The target is a peptidyl-prolyl cis-trans isomerase from Thiotrichaceae, an enzyme that helps proteins fold. The site mixes strands, loops and parts of helices, with aromatic and aliphatic side chains lying among acidic ones. The binder is a nanobody. All structures and effects on binding described here are computed rather than measured, and may be mistaken.

Target sequence: MHRTIQNNSQIRWRYRLLLANGELFEANENEQGDTLHLGQDEIHPNLESVLPGLSEGEEVRFLISAEEAFGARDSDAIQTLSLSGFPGNQTPQPDQIISFTLPSGQEVPGHIMAVSADSVTVDFNHPLAGHNIVLEVEILEILE

Starting nanobody: EVQLVESGGGLVQAGGSLRLSCVASGIYWYFGRNAWYRQPPGNERDWVATIGELFNSYADSVKGRFTVSRDNAKNTLYLQMNSLEPEDTATYYCWDFETGIWGQGTLVTVSS

In silico complex, binder last:
Amino acid sequence: MHRTIQNNSQIRWRYRLLLANGELFEANENEQGDTLHLGQDEIHPNLESVLPGLSEGEEVRFLISAEEAFGARDSDAIQTLSLSGFPGNQTPQPDQIISFTLPSGQEVPGHIMAVSADSVTVDFNHPLAGHNIVLEVEILEILE
Amino acid sequence: EVQLVESGGGLVQAGGSLRLSCVASGIYWYFGRNAWYRQPPGNERDWVATIGELFNSYADSVKGRFTVSRDNAKNTLYLQMNSLEPEDTATYYCWDFETGIWGQGTLVTVSS
Repeated sequence: MHRTIQNNSQIRWRYRLLLANGELFEANENEQGDTLHLGQDEIHPNLESVLPGLSEGEEVRFLISAEEAFGARDSDAIQTLSLSGFPGNQTPQPDQIISFTLPSGQEVPGHIMAVSADSVTVDFNHPLAGHNIVLEVEILEILE
Repeated sequence: EVQLVESGGGLVQAGGSLRLSCVASGIYWYFGRNAWYRQPPGNERDWVATIGELFNSYADSVKGRFTVSRDNAKNTLYLQMNSLEPEDTATYYCWDFETGIWGQGTLVTVSS
């Protein structure tokens, strides 16, 4: 029987999400595979679209552009802030991810890109924004 | 210092719903992987759900009834629990993969 994944299929699968440099960013929790119900917000929607049409037992490697994955980097989300706004005993360091409080009271994470004598460059983008990715997929079983 | 604080537990009738929260401080849960576990009375801690950047996964016993989510603005992990059953009675813990730190837990009791 030649079953393929449909838009609302239930499957058991394994996956690896890699950066273009080969660094592993995420993999499924269970080595024997995890159950995924397509169409139920269990998988990132931009990446869900590559699964329909795949068959049971299939192993596939997808090269996915940043725009089609987690989005392009927003240059407006890279900002230079004054060091005077940081607690006196907490000097930010490059590559740290720290919390920033907006005037609204909302807290957002920021990645410290650079620190100078009186300023800090902070990237507020999603960490995978702007990255081309590799998604490796193994379809273990099509359940429904 | 890294701390995880769960809340939202309580007594609920079977068939009911609860929403658990886990607020992190000293770390950022904007991205990466975080999880919920639960410990039924007299038993070991069992995995419930994991949230990731690509894929959210659930234990078979809760799939379709529980939903994991994050609120980046509040540095908070959530577990929406619907159609609760007496077997869901447990202390629920959040877990941070990067630091290996557990919260203190919040008790959920589901009465029949």

Residues are numbered sequentially along each chain, not by an antibody scheme. Each variant is compared with the baseline, the best design up to that point.

## Y28A

What happens when Y28A trims a CDR1 tyrosine that rests against target I97 and P109? Predicted affinity is essentially unchanged, so the starting design remains the baseline. The alanine touches target S99 instead, and the ring appears dispensable.

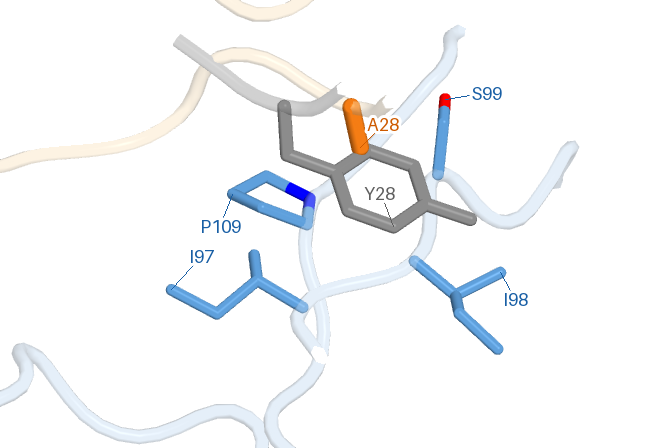
Y28A beside target I97, S99 and P109, with the old side chain gray, the new one orange and target residues blue. In every panel, a dashed line is a polar contact in that particular model; the discussion ignores those that don't recur across predictions.

## F55W/N56T

In CDR2, F55 lies against target W13, Y15, D34, L36 and E42, while N56 makes a backbone hydrogen bond with E42. What does F55W/N56T do? Predicted affinity falls sharply, and the pair is dropped. The nanobody can no longer be placed reliably. Tryptophan may be too bulky here, though the threonine could also contribute.

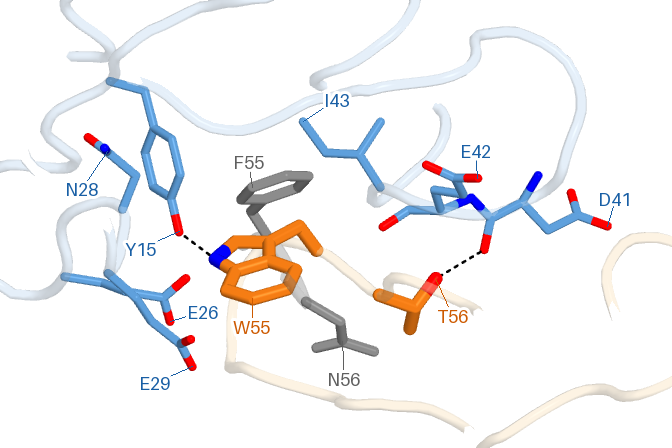
F55W/N56T near target Y15, E26, D41 and E42.

## F55Y

How does F55Y fare, adding a hydroxyl to the ring that meets target W13, Y15 and L36? It is expected to reduce affinity greatly, so F55 stays. No dependable binding arrangement emerges. A plausible reason is that the hydroxyl finds neither room nor a hydrogen-bond partner among these side chains.

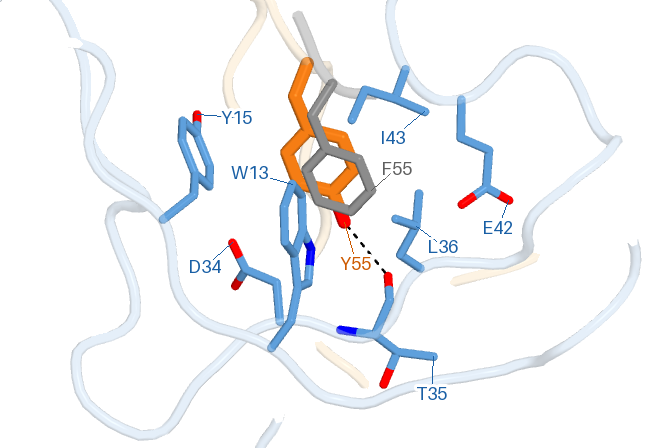
F55Y among target W13, Y15, D34 and L36.

## Y28Q

What if Y28Q puts a flexible, polar side chain where tyrosine touches target I97 and P109? Predicted affinity rises, and Y28Q enters the baseline. Glutamine keeps the I97 contact. Elsewhere, binder F31 reaches target F25, binder L54 reaches target L17, and framework A73 gains a backbone hydrogen bond to target S99. The benefit may come from a resettling of the wider interface.

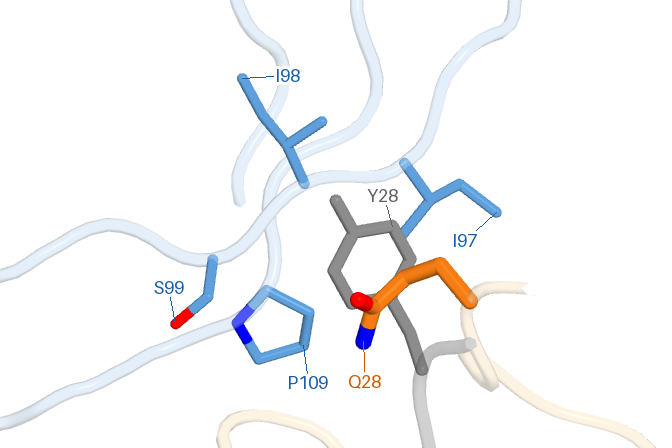
Y28Q with target I97, I98, S99 and P109.

## E53D/F97L

Binder E53, in CDR2, touches target F25 and hydrogen-bonds to E26 and H126, while F97, in CDR3, touches target E29. What follows from E53D/F97L? The pair is expected to reduce affinity and is not kept. Aspartate retains the hydrogen bonds but brings its negative charge close to target E26, and leucine has no lasting contact. Either the repulsion or the lost packing could be responsible.

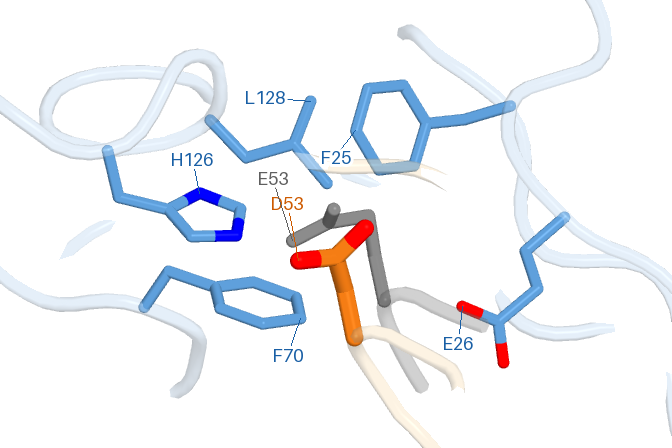
E53D beside target F25, E26 and H126.

## Y30K/F31V

In CDR1, Y30 contacts target I97, H111, N125 and P127, and F31 contacts target F25 and P127. What is the effect of Y30K/F31V? Predicted affinity falls steeply, leaving the baseline as it is. Without a trustworthy structure, new contacts cannot be assigned, but removing both rings probably strips the packing around target P127.

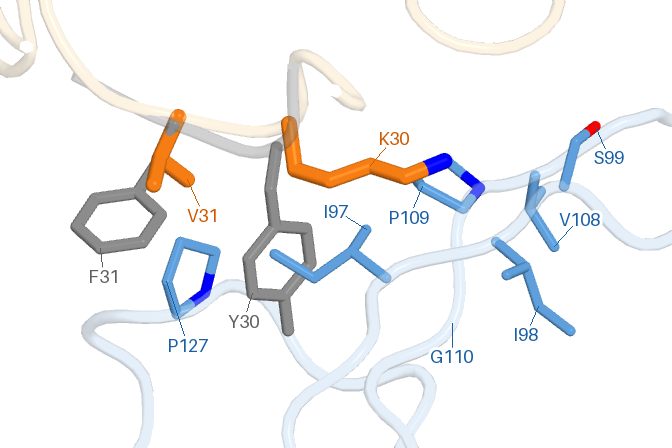
Y30K/F31V overlaid on the baseline's pose, near target I97, P109 and P127.

## Q28S/R33K/E53V/L54I

Binder Q28 touches target I97, and binder R33 bonds to target A27 and E29. In CDR2, E53 bonds to target H126, and L54 sits among target Y15, L17, I43 and L47. How does Q28S/R33K/E53V/L54I compare? Predicted affinity falls, and the variant is set aside. Lysine keeps the E29 salt bridge but loses the hydrogen bond to the A27 backbone, and valine cannot bond to H126. Framework A73 also loses contacts. The missing hydrogen bonds may explain the decline, though no substitution is isolated.

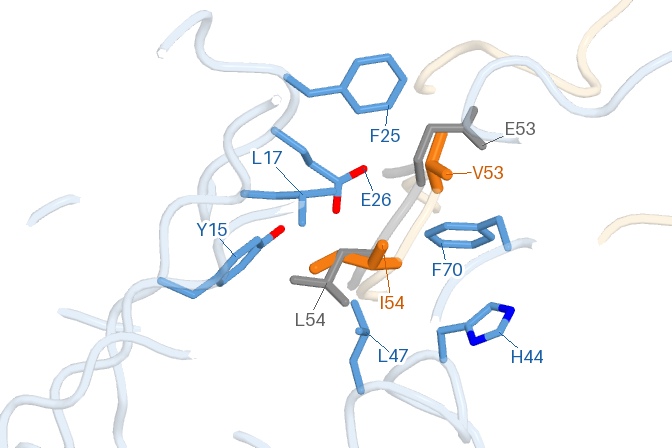
L54I and E53V with target Y15, L17, F25 and L47.

## N56K/F97D

Binder N56 pairs its backbone with that of target E42, and binder F97 leans on target E29. What comes of introducing charges with N56K/F97D? This is expected to enhance affinity, and both substitutions join the baseline. Lysine preserves the backbone bond and adds a salt bridge to target D41, while aspartate makes no persistent contact. A positive charge suits this acidic loop, although its effect cannot be separated from that of F97D.

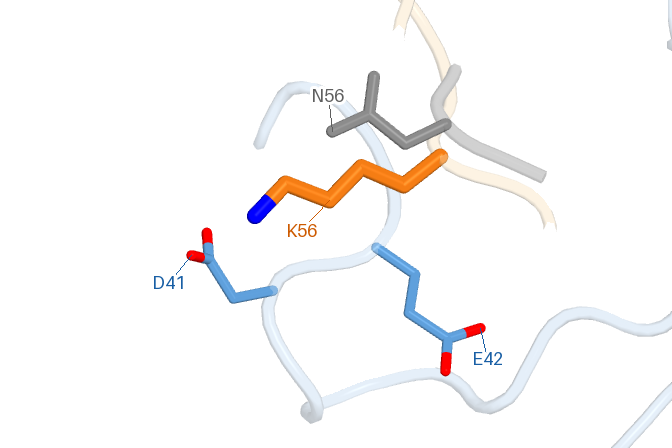
N56K next to target D41 and E42.

## F31L/F55D/S57Y/Y58F

Binder F31 meets target F25 and P127, and binder F55 meets the target patch around W13. Its CDR2 neighbours only graze the target, S57 at E29 and D34, and Y58 at E42. Where does F31L/F55D/S57Y/Y58F lead? To a large fall in predicted affinity, so none of it is retained. The binding geometry becomes uncertain. F55D is a likely contributor, since it puts a carboxylate on a hydrophobic patch flanked by acids.

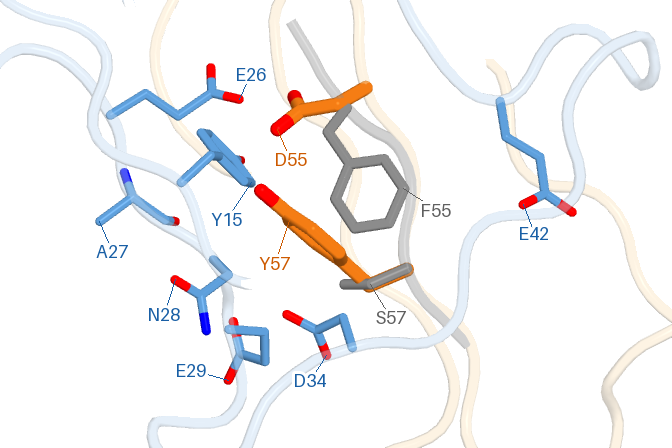
F55D and S57Y overlaid on the baseline's pose, near target Y15, E29, D34 and E42.

## F31Y/G52D

What does F31Y/G52D change, given that binder F31 rests on target F25 and P127, and G52 in CDR2 just brushes target E26? It is expected to reduce affinity severely, and the baseline stands. No convincing complex results. An aspartate so near target E26 could be repelled by it.

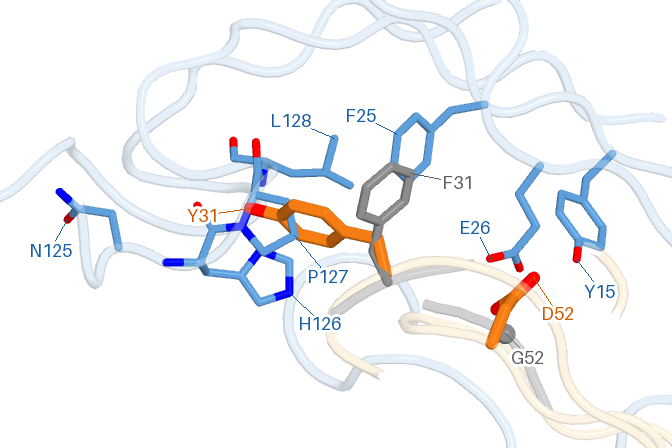
F31Y/G52D overlaid on the baseline's pose, near target F25, E26 and P127.

## F31Y/G52N/L54I/G100K

And F31Y/G52N/L54I/G100K? It alters the same positions by target P127 and E26, along with binder L54, which touches target Y15, I43 and L47, and G100 in CDR3, which has no stable contact. Predicted affinity rises, and all four are carried forward.

Tyrosine keeps the old ring's contacts, asparagine settles against target E26, and isoleucine trades target I43 for L17 and F70. Lysine finds no regular partner. No single substitution can take the credit, but the presence of F31Y here points to the aspartate as the problem in F31Y/G52D.

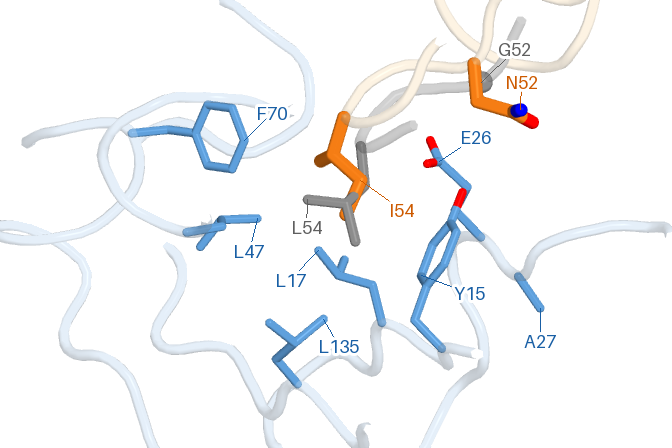
L54I and G52N among target Y15, L17, E26, L47 and F70.

## Y30S/Y31V/E53K/I54T

Binder Y30 and Y31 cover target P127, binder E53 bonds to target H126, and binder I54 sits among target Y15, L17, L47 and F70. What results from Y30S/Y31V/E53K/I54T? Predicted affinity falls far below the baseline, and the variant is discarded. Its position on the target is unresolved. Lost rings, a reversed charge and a polar group in a hydrophobic cluster could each contribute.

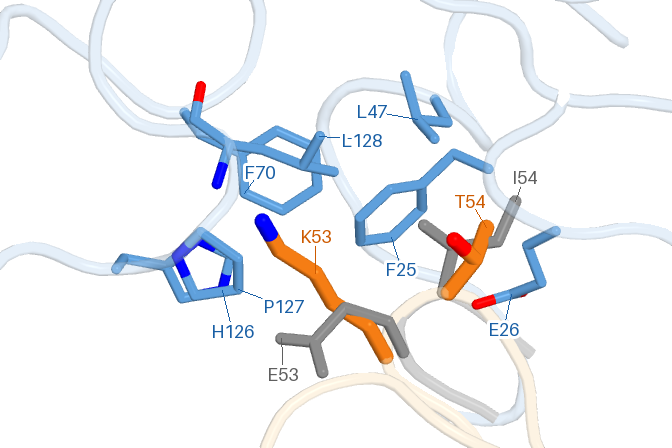
I54T and E53K overlaid on the baseline's pose, near target F25, L47, F70 and H126.

## W29I/Y30A

In CDR1, W29 only skims target P109, whereas Y30 touches target I97, P109, H111 and P127 and bonds to the N125 backbone. How does the design respond to W29I/Y30A? The pair is expected to enhance affinity and becomes part of the baseline. Isoleucine has no consistent contact, and alanine keeps only P109. Binder Y31, however, leaves target F25 and gains P109 and H126. Smaller neighbours may let that ring seat better, and Y30 appears dispensable despite its many contacts.

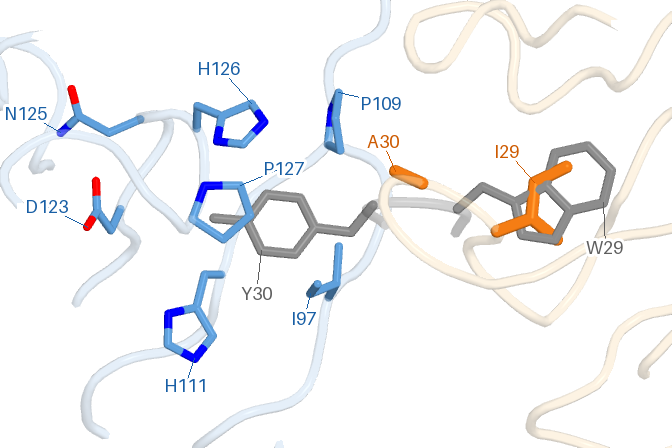
W29I/Y30A near target I97, P109, H111 and P127.

## R33L/E53D

Binder R33 forms a salt bridge with target E29 and a hydrogen bond to A27, while binder E53 bonds to target H126. What happens with R33L/E53D? A steep fall in predicted affinity rules it out. There is no reliable structure to inspect, but leucine can make neither of arginine's polar interactions, and aspartate may again sit too near target E26.

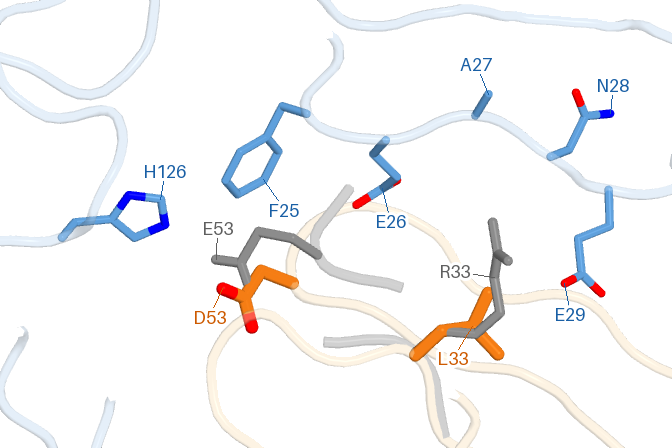
R33L/E53D overlaid on the baseline's pose, near target E26, A27, E29 and H126.

## Y31T/I54M

Binder Y31 now lies against target P109, H126 and P127, and binder I54 against target Y15, L17, H44 and L47. What does Y31T/I54M bring? It is expected to reduce affinity substantially, and neither substitution is adopted. The mode of binding is unclear. Threonine probably cannot replace the ring's broad surface, and the longer methionine may fit poorly.

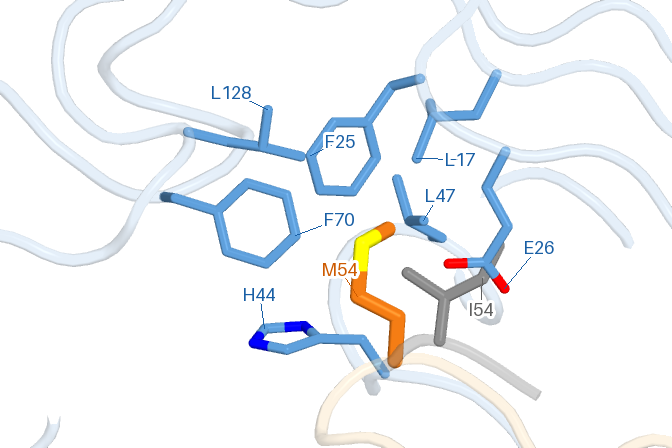
I54M beside target L17, H44, L47 and F70.

## Q28A

Binder Q28 now touches target I97, I98 and P109 and hydrogen-bonds to S99. What is the effect of Q28A? Predicted affinity holds about level, and the baseline keeps glutamine. Alanine loses the S99 hydrogen bond but packs in the same place and pairs its backbone with target I97, while framework A73 pairs with target E107. These gains may offset the loss.

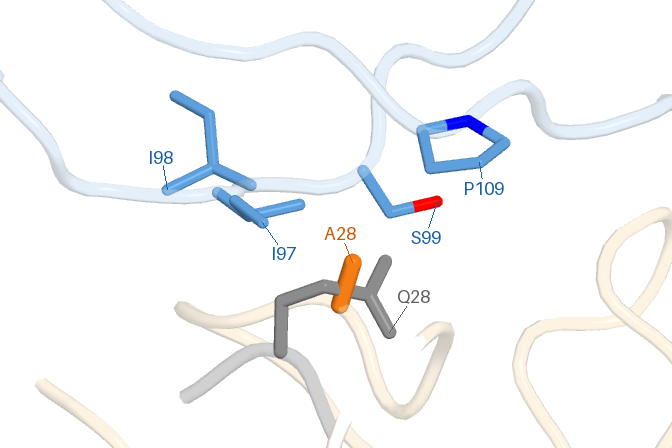
Q28A with target I97, I98, S99 and P109.

## The resulting design

Which design is best overall? It carries Y28Q/W29I/Y30A/F31Y/G52N/L54I/N56K/F97D/G100K. Its predicted affinity is far above that of the starting nanobody, and its interface is modelled with confidence.

Final sequence: EVQLVESGGGLVQAGGSLRLSCVASGIQIAYGRNAWYRQPPGNERDWVATINEIFKSYADSVKGRFTVSRDNAKNTLYLQMNSLEPEDTATYYCWDDETKIWGQGTLVTVSS

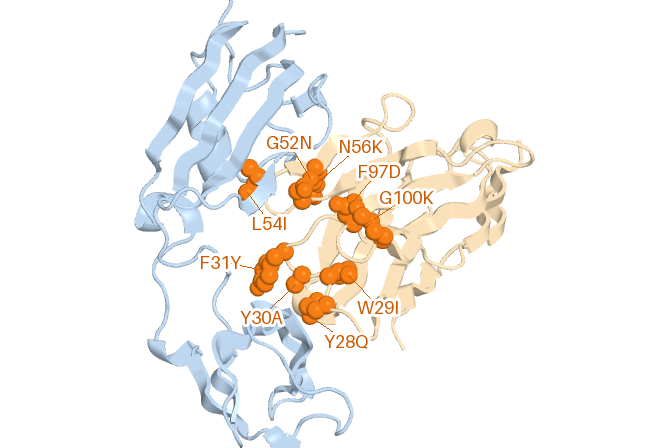
The whole complex, with the target pale blue, the binder pale orange and side chains that differ from the start as orange spheres.

What does this target want from a binder? The predictions favor a hydrophobic centre in CDR2, with phenylalanine at 55 against target W13, Y15 and L36, and isoleucine or leucine at 54 against target Y15, L17 and L47. Around it, they favor glutamate at 53 for target H126, a neutral residue at 52, and a backbone bond from 56 to target E42. Lysine suits position 56, though its salt bridge is absent from the final model. In CDR1, they favor an aromatic ring at 31 over target P127 and arginine at 33 for target A27 and E29, while positions 28 to 30 need no rings.

The clearest thing to avoid is altering binder F55, where even an added hydroxyl is predicted to be costly. Evidence from combined substitutions also argues against aspartate at 52 or 53 near target E26, losing the ring at 31, and replacing binder R33.